# Reading an Interface: A Minibinder on a Virion Structural Protein

The target is a virion structural protein, or perhaps one domain of it. The binder is a minibinder, a small helical protein that meets the target with an N-terminal loop, helix 1 and helix 3.

Target sequence: MKMGYGYEYPAAIIITDTSAHTGRFGKVHCLTDAEATFVAENITENGSATINGITMKASSEVCGVITSITLASGQVIAYFL
Starting binder sequence: FYIREPKKLDELVEDIFFFFKNLIKRFKKKGVPVDEDDFDEFEKEINEIQKEYEKEEKKAKDEKEQDRILQEAMEKVAKVLLKSQKKLMKKAKS

Predicted complex (target, then binder):
């Protein structure tokens, strides 16, 4: 267990609603089956960093530099960089 | 940017123990009536799921059965995490 991350601030959030959640996330773990839209810094699609409507099974992990997460369905935990 | 499916339950469990323990520390700093007993209860429930997962994994005969057993265990872990977070949030409101 790593104790040195300075946990005065949340190291992660649990997302269960459909609102846009902005931040700087390094990993998103699906707690249920989920469908989500991500904005990621290291991907451009037609001038946009938005990755629409990805369907994910429970336990799947999305890794990268993610700046926004919006769920269409399901529940995830997102870890801050 | 990539997507992966972990093949080990303990990766998820380590992350959520770390998250939940630090959530309790933060709530204690704010004066919320939580303590180490709240983490111990959470840990006990997760450890029970891990024990059952390990027993079922040993019986698995192919990769499809291993994936099913892992998915079932992860669903149980998620339910405990969501339940336990709700309990802490209720304490924070009272």
């Amino acid at each position: 267990m790593k104790m040195g991350y300075g946990y005065e601030y949340p190291a992660a959030i649990i997302i269960t609603d459909t609102s846009a959640h902005t931040g700087r996330f390094g990993k998103v773990h699906c707690l249920t089956d989920a469908e989500a839209t991500f904005v990621a810094e290291n991907i451009t699609e037609n001038g946009s960093a938005t990755i629409n409507g990805i369907t994910m099974k429970a336990s799947s992990e999305v890794c990268g530099v993610i700046t926004s997460i919006t769920l269409a369905s399901g529940q995830v935990i997102a870890y801050f960089l | 940017f990539y997507i992966r499916e972990p093949k080990k339950l303990d990766e998820l469990v380590e992350d959520i123990f770390f998250f939940f323990k630090n959530l309790i520390k933060r709530f204690k700093k704010k004066g919320v009536p939580v303590d180490e007993d709240d983490f111990d209860e959470f840990e006990k429930e997760i450890n029970e799921i891990q024990k059952e997962y390990e027993k079922e994994e040993k019986k698995a005969k192919d990769e499809k059965e291993q994936d099913r057993i892992l998915q079932e265990a992860m669903e149980k872990v998620a339910k405990v995490l969501l339940k336990s977070q709700k309990k802490l949030m209720k304490k924070a409101k009272s």

Every structure and every binding effect described here is computed, not measured: plausible, but a prediction only.

## The site

The target offers a mostly strand-built surface. One part is greasy, with Ile14, Leu31 and Ile77; another greasy patch holds Phe38, Ile51, Val62 and Ile66. Between and around them lie polar and charged residues, including Lys27, His29, Ser59 and Glu61.

In the starting model, the binder's Phe1 sits in the second patch, while its Tyr2 and Arg4 pair backbone to backbone with the target's Cys63 and Glu61. Binder helices 1 and 3 cover the first patch. Each mutant below is compared with the parent sequence, meaning the best design so far.

## Helix 1 across the strands

What happens with F18R + N22W? Both positions are on helix 1. Phe18 packs on the target's Lys2 and Met3, while Asn22 has no steady target contact.

Result: the calculation calls this mutant neutral, and the parent sequence stays. Neither Arg18 nor Trp22 is placed with confidence, so the contacts don't explain the outcome.

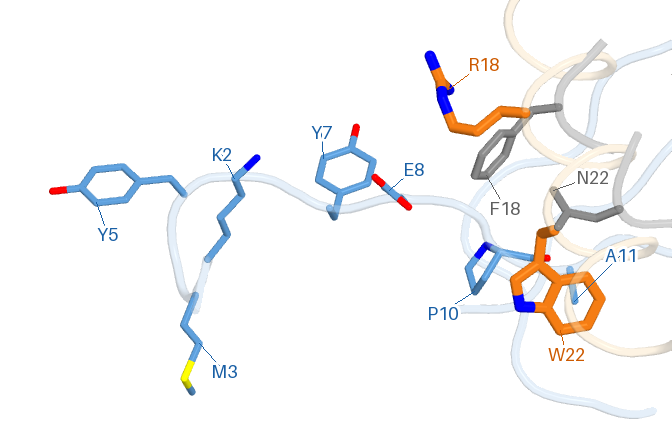
Close-up of F18R and N22W, with old side chains in gray, new ones in orange and target residues, including Lys2, Met3 and Glu8, in blue. Each close-up shows one of several predicted models, with close polar atoms joined by dashes; the text counts only contacts that most of the models share.

Next, L12S + K25R. Leu12, on helix 1, lies against the target's His29; Lys25 touches nothing steadily. What do a smaller polar side chain and a like-charged replacement do?

Result: the mutant is predicted to improve binding and becomes the parent sequence. Ser12 hydrogen-bonds to His29, and Arg25 still makes no steady contact. A small polar partner probably suits the histidine better than leucine does, though the swaps are not tested apart.

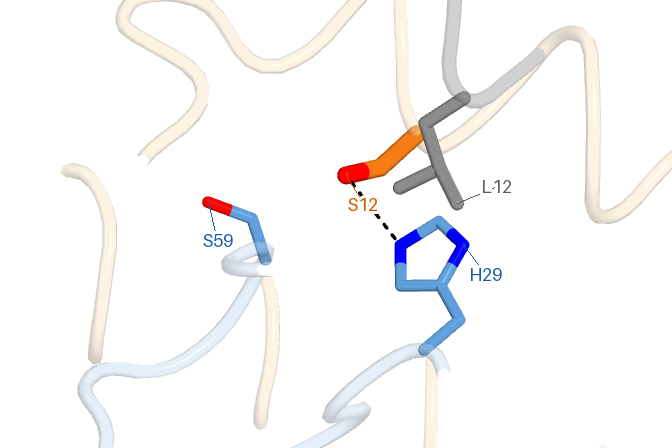
Close-up of L12S beside the target's His29 and Ser59.

Now consider D15Q + L82F. Asp15 of helix 1 forms a salt bridge with the target's Lys27 but also sits near Glu61, a like charge. Leu82 of helix 3 packs on Ile14, Thr16 and Gln75. Can an uncharged amide and a larger ring take over?

Result: this one comes out behind in the prediction, and the parent sequence stays. Gln15 hydrogen-bonds to His29 and Tyr79, but Phe82 only grazes Gln75. The lost packing at position 82 may be the cost, although the pair leaves that unproven.

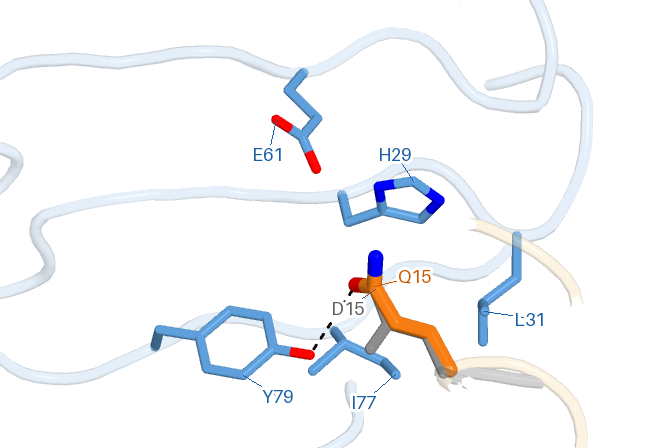
Close-up of D15Q with the old binder laid onto the new pose, showing the target's His29, Glu61 and Tyr79.

Does position 15 need its charge at all? P6N + D15V removes it, and also changes Pro6, a loop residue resting on the target's Ser59 and Ser60. Asp15 starts with the same salt bridge to Lys27.

Result: predicted to be neutral, so the parent sequence is kept. Asn6 hydrogen-bonds to Ser59 through both backbone and side chain. Val15 packs on His29 and Tyr79, and its backbone hydrogen-bonds to Tyr79. These new contacts may offset the lost salt bridge.

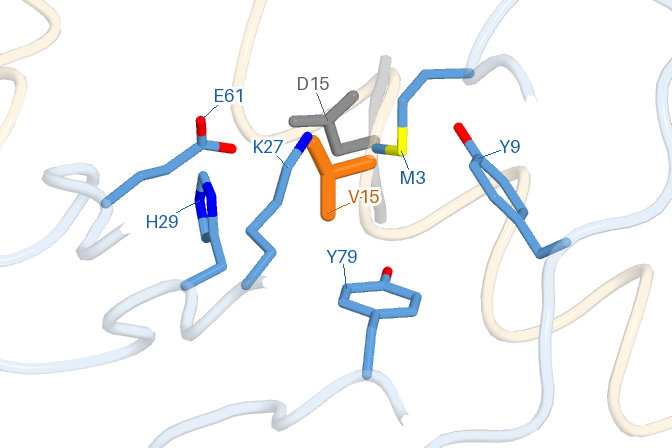
Close-up of D15V near the target's Lys27, His29, Glu61 and Tyr79.

What about N22S + K29Y, further along helix 1? In this parent sequence Asn22 packs on the target's Tyr9, while Lys29 has no steady contact.

Result: the mutant is strongly disfavored by the calculation, and the parent sequence stays. Neither new side chain has a trustworthy position, so the contacts can't say which swap does the harm, or how.

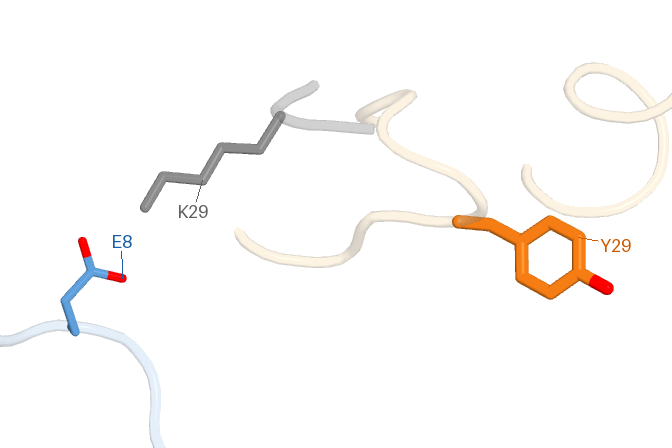
Close-up of K29Y, with the variant laid onto the earlier design's pose, near the target's Glu8.

## The N-terminal loop and the helix 3 face

Take R4D, a single swap in the loop. Arg4 pairs backbone to backbone with the target's Glu61 and adds a salt bridge to it. What if the side chain's charge is reversed?

Result: binding is predicted to stay about the same, and the parent sequence is retained. Asp4 keeps the backbone pairing but now sets a like charge close to Glu61. The surviving backbone bond may matter more here than the lost salt bridge.

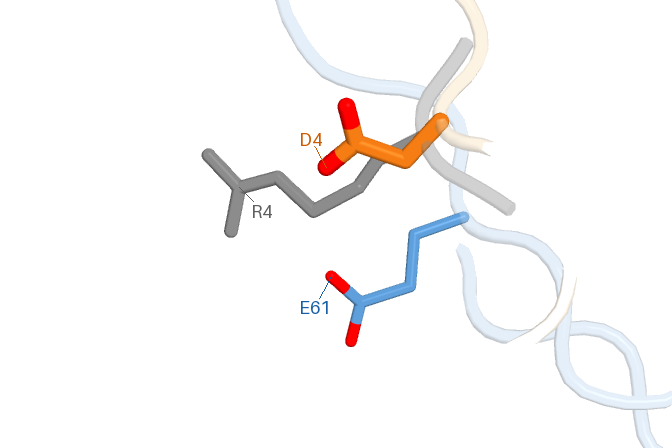
Close-up of R4D facing the target's Glu61.

Is one greasy side chain as good as another on helix 3? K21M + M74I asks this at Met74, which packs on the target's Leu31, Ala58 and Ser59. Lys21, on helix 1, touches nothing steadily.

Result: the mutant is predicted to weaken binding, so the parent sequence stands. Ile74 keeps Ala58 and Ser59 but loses Leu31, and Met21 gains no steady contact. The shorter isoleucine may simply reach less far, but K21M can't be ruled out as a contributor.

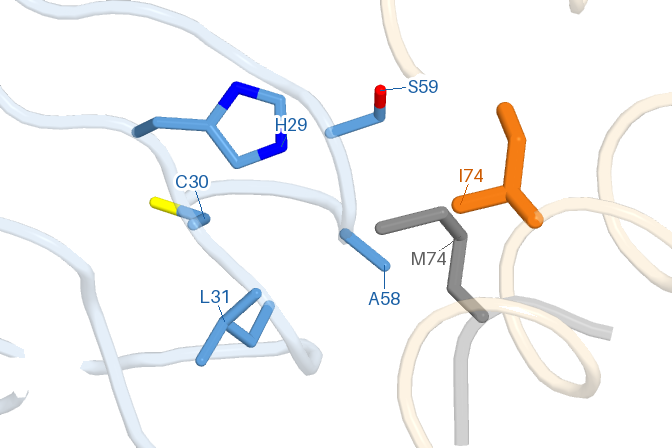
Close-up of M74I by the target's Leu31, Ala58 and Ser59.

And if Lys21 changes alone, to another positive residue? That is K21R.

Result: no real change is predicted, and the parent sequence remains. Arg21, like Lys21, has no steady target contact. A swap that keeps the charge at a position off the interface would be expected to matter little.

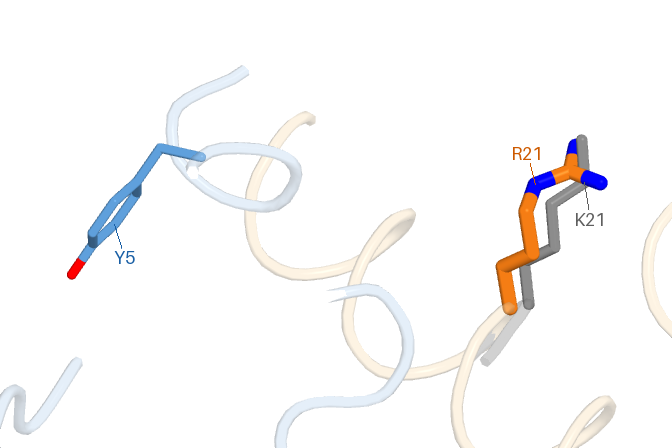
Close-up of K21R near the target's Tyr5.

Y2F + L82E returns to the loop and helix 3. Tyr2 pairs backbone to backbone with the target's Cys63 and packs on it; Leu82 packs on Ile14, Thr16 and Gln75. What follows from losing a hydroxyl at one and gaining a charge at the other?

Result: the mutant falls far behind in the prediction, and the parent sequence stays. Neither new residue is placed with confidence. A charged glutamate is probably a poor replacement for leucine beside Ile14, but the effect of Y2F can't be separated.

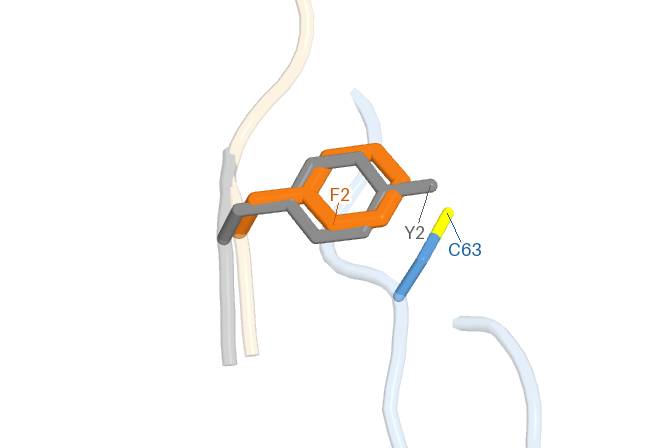
Close-up of Y2F beside the target's Cys63.

How much room is there around Ile3 and Ile16? I3V + I16Y trims the first and enlarges the second. Ile3, in the loop, makes only light contact with target residues such as Ile54 and Val62; Ile16, on helix 1, packs on Leu31.

Result: predicted to be deleterious, leaving the parent sequence in place. Both new side chains are uncertain in the model, so the contacts offer no firm reason.

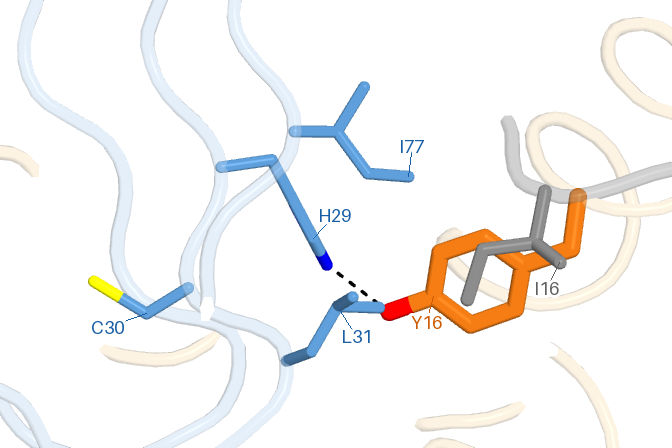
Close-up of I16Y near the target's His29, Leu31 and Ile77.

Would a hydroxyl be tolerated in the greasy center? F19Y + L82M tries it on helix 1, where Phe19 packs on the target's Ala12, Ile14 and Ile77. Leu82 has the same neighbors as before.

Result: the mutant is predicted to impair binding, and the parent sequence holds. Tyr19 keeps Phe19's contacts and adds Ile13, while Met82 loses Ile14. The added polar group may sit poorly among greasy neighbors, though either swap could be responsible.

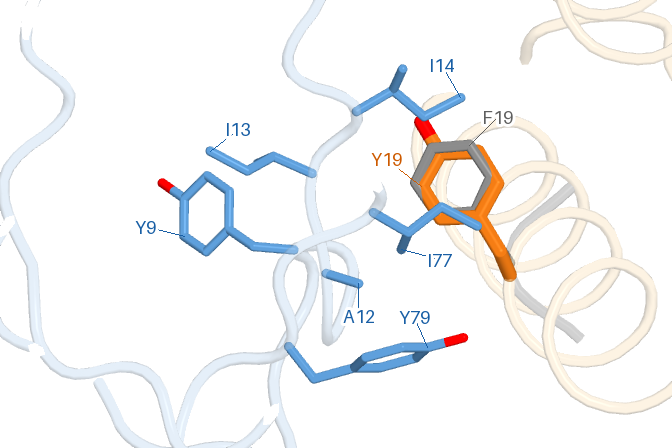
Close-up of F19Y among the target's Ala12, Ile13, Ile14 and Ile77.

Back to position 4, with R4S alone. Arg4 still has its backbone pairing and salt bridge with the target's Glu61. What does a short, neutral side chain do?

Result: it is predicted to strengthen binding, and R4S joins the parent sequence. Ser4 keeps the backbone pairing, and its side chain hydrogen-bonds to Glu61's backbone. A small polar group seems to fit here without the like charge that aspartate brings.

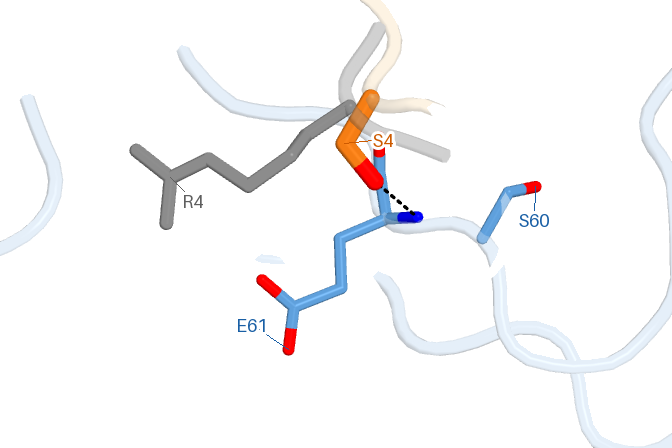
Close-up of R4S at the target's Ser60 and Glu61.

Y2H + L82I revisits two positions. Tyr2 still pairs with and packs on the target's Cys63; Leu82 now packs on Ile14 and Thr16. Do an imidazole ring and a branched side chain serve as well?

Result: the mutant comes out ahead in the prediction and is carried forward. His2 keeps the backbone pairing but not the packing, and Ile82 packs on Thr16 and Gln75. That is an exchange of contacts more than a clear gain, so the improvement goes unexplained.

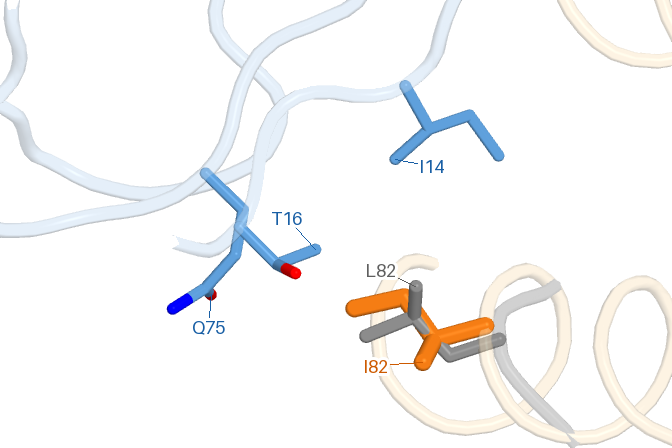
Close-up of L82I by the target's Ile14, Thr16 and Gln75.

## The helix 3 edge and the charged rim

What of K8P + E75M? Lys8, in the loop, has no steady contact. Glu75, on helix 3, packs on the target's Thr32.

Result: favored by the calculation, this mutant becomes the parent sequence. Met75 packs on the target's Leu31, Thr32 and Gln75, whereas Pro8 touches nothing steadily. The binder also shifts: Phe19 gains Tyr9, Ala11 and Tyr79, while Asp15 loses its salt bridge with Lys27. Greasy methionine probably suits Leu31 better than glutamate does, but K8P may contribute.

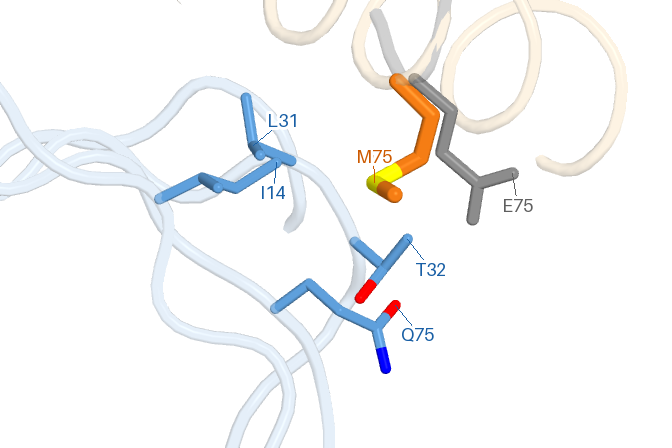
Close-up of E75M with the old binder laid onto the new pose, showing the target's Leu31, Thr32 and Gln75.

After that shift, Asp15 forms a salt bridge with the target's Lys2 and remains near Glu61. Does D15K, which reverses the charge, resolve the conflict?

Result: binding is predicted to weaken, so the parent sequence stays. Lys15 gains a salt bridge with Glu61 but now lies near Lys27, another positive charge. The binder's Lys7 loses its own salt bridge with Glu61, and Phe19 loses Tyr9 and Ala11. The swap seems to trade one charge conflict for another.

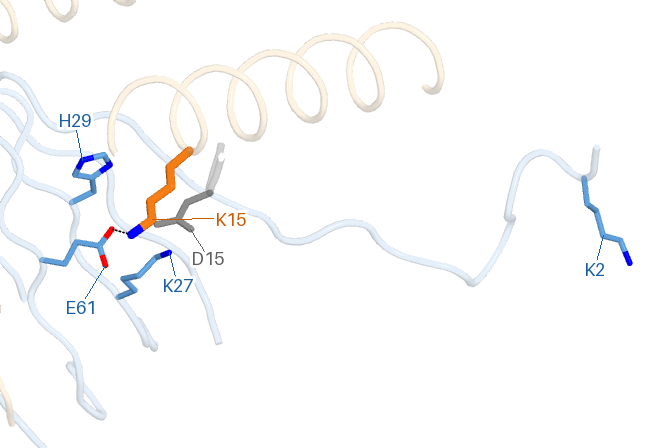
Close-up of D15K among the target's Lys2, Lys27, His29 and Glu61.

How much does the far end of helix 1 contribute? R26N + K28M tests it. Arg26 forms a salt bridge with the target's Glu8, and its side chain hydrogen-bonds to the backbone of Tyr9. Lys28 has no steady contact.

Result: the mutant is predicted to be strongly deleterious, and the parent sequence is kept. Asn26 packs on Pro10 instead, and Met28 still touches nothing steadily. Losing the positive charge opposite Glu8 is a likely part of the cost, though K28M came along with it.

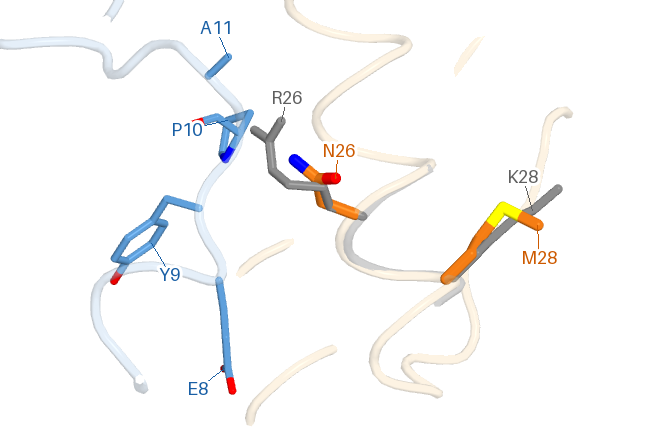
Close-up of R26N and K28M with the old binder laid onto the new pose, showing the target's Glu8, Tyr9 and Pro10.

Finally, F1M + I82L. The binder's Phe1 packs on the target's Phe38, Ala40, Ile51, Val62 and Ile66; Ile82 now packs on Ala12, Ile13 and Ile14. Can flexible or differently branched greasy side chains do the same work?

Result: the mutant is disfavored by the calculation, and the parent sequence stands. Met1 loses Ala40, and Leu82 keeps only Ile14. Reduced greasy contact fits the result, without showing which swap matters more.

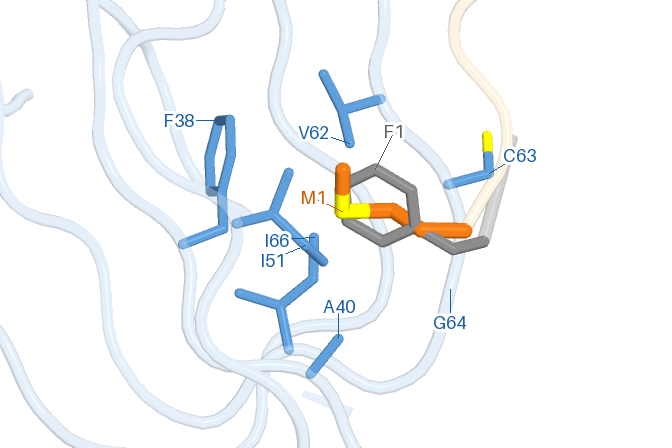
Close-up of F1M in the patch formed by the target's Phe38, Ala40, Ile51, Val62 and Ile66.

## The design that stands

The best design overall is the parent sequence that K8P + E75M produced. It also carries L12S, K25R, R4S, Y2H and L82I, and is predicted to bind far better than the starting design.

Final binder sequence: FHISEPKPLDESVEDIFFFFKNLIRRFKKKGVPVDEDDFDEFEKEINEIQKEYEKEEKKAKDEKEQDRILQEAMMKVAKVLIKSQKKLMKKAKS

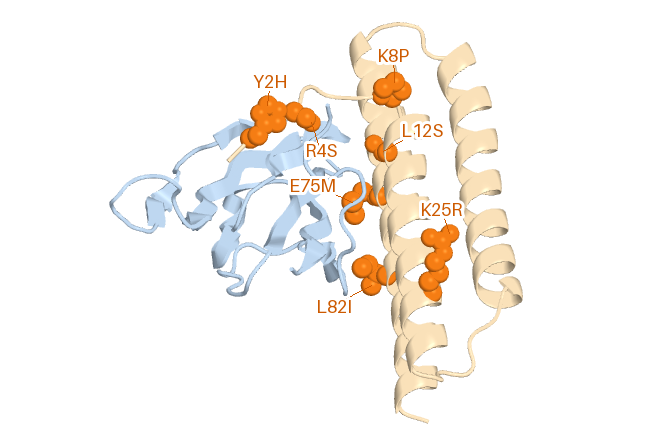
The whole final complex, with the target in pale blue, the binder in pale orange and the side chains that differ from the start as orange spheres.

## What this target wants from a binder

The predictions favor a greasy anchor at each end of the interface. At position 1, phenylalanine fills the patch around the target's Phe38 and Ile66; at position 19, phenylalanine covers Ala12 and its neighbors. The alternatives tried, methionine and tyrosine, fared worse, but always alongside a change at position 82. That position favors a greasy side chain, with isoleucine in the best design; glutamate there belongs to a mutant that does very badly. Methionine looks suitable at 74 and 75, near Leu31.

Along the loop, backbone pairing with Glu61 and Cys63 persists in the best design. Position 4 has the clearest evidence, since its swaps were tested alone: serine is favored over arginine, while aspartate merely matches arginine. Serine at position 12 also suits His29, with the doubt that K25R came with it.

Charge needs care. Arginine at 26 appears valuable opposite Glu8. At position 15, lysine is disfavored on its own, while aspartate remains in the best design despite lying near Glu61; valine in a paired swap was neutral, so a negative charge there is not clearly essential.

The things to avoid, then, are charge in the greasy center, reversed charge at position 15, and the loss of arginine at position 26. Contacts alone do not settle every case, and all of these preferences remain predictions.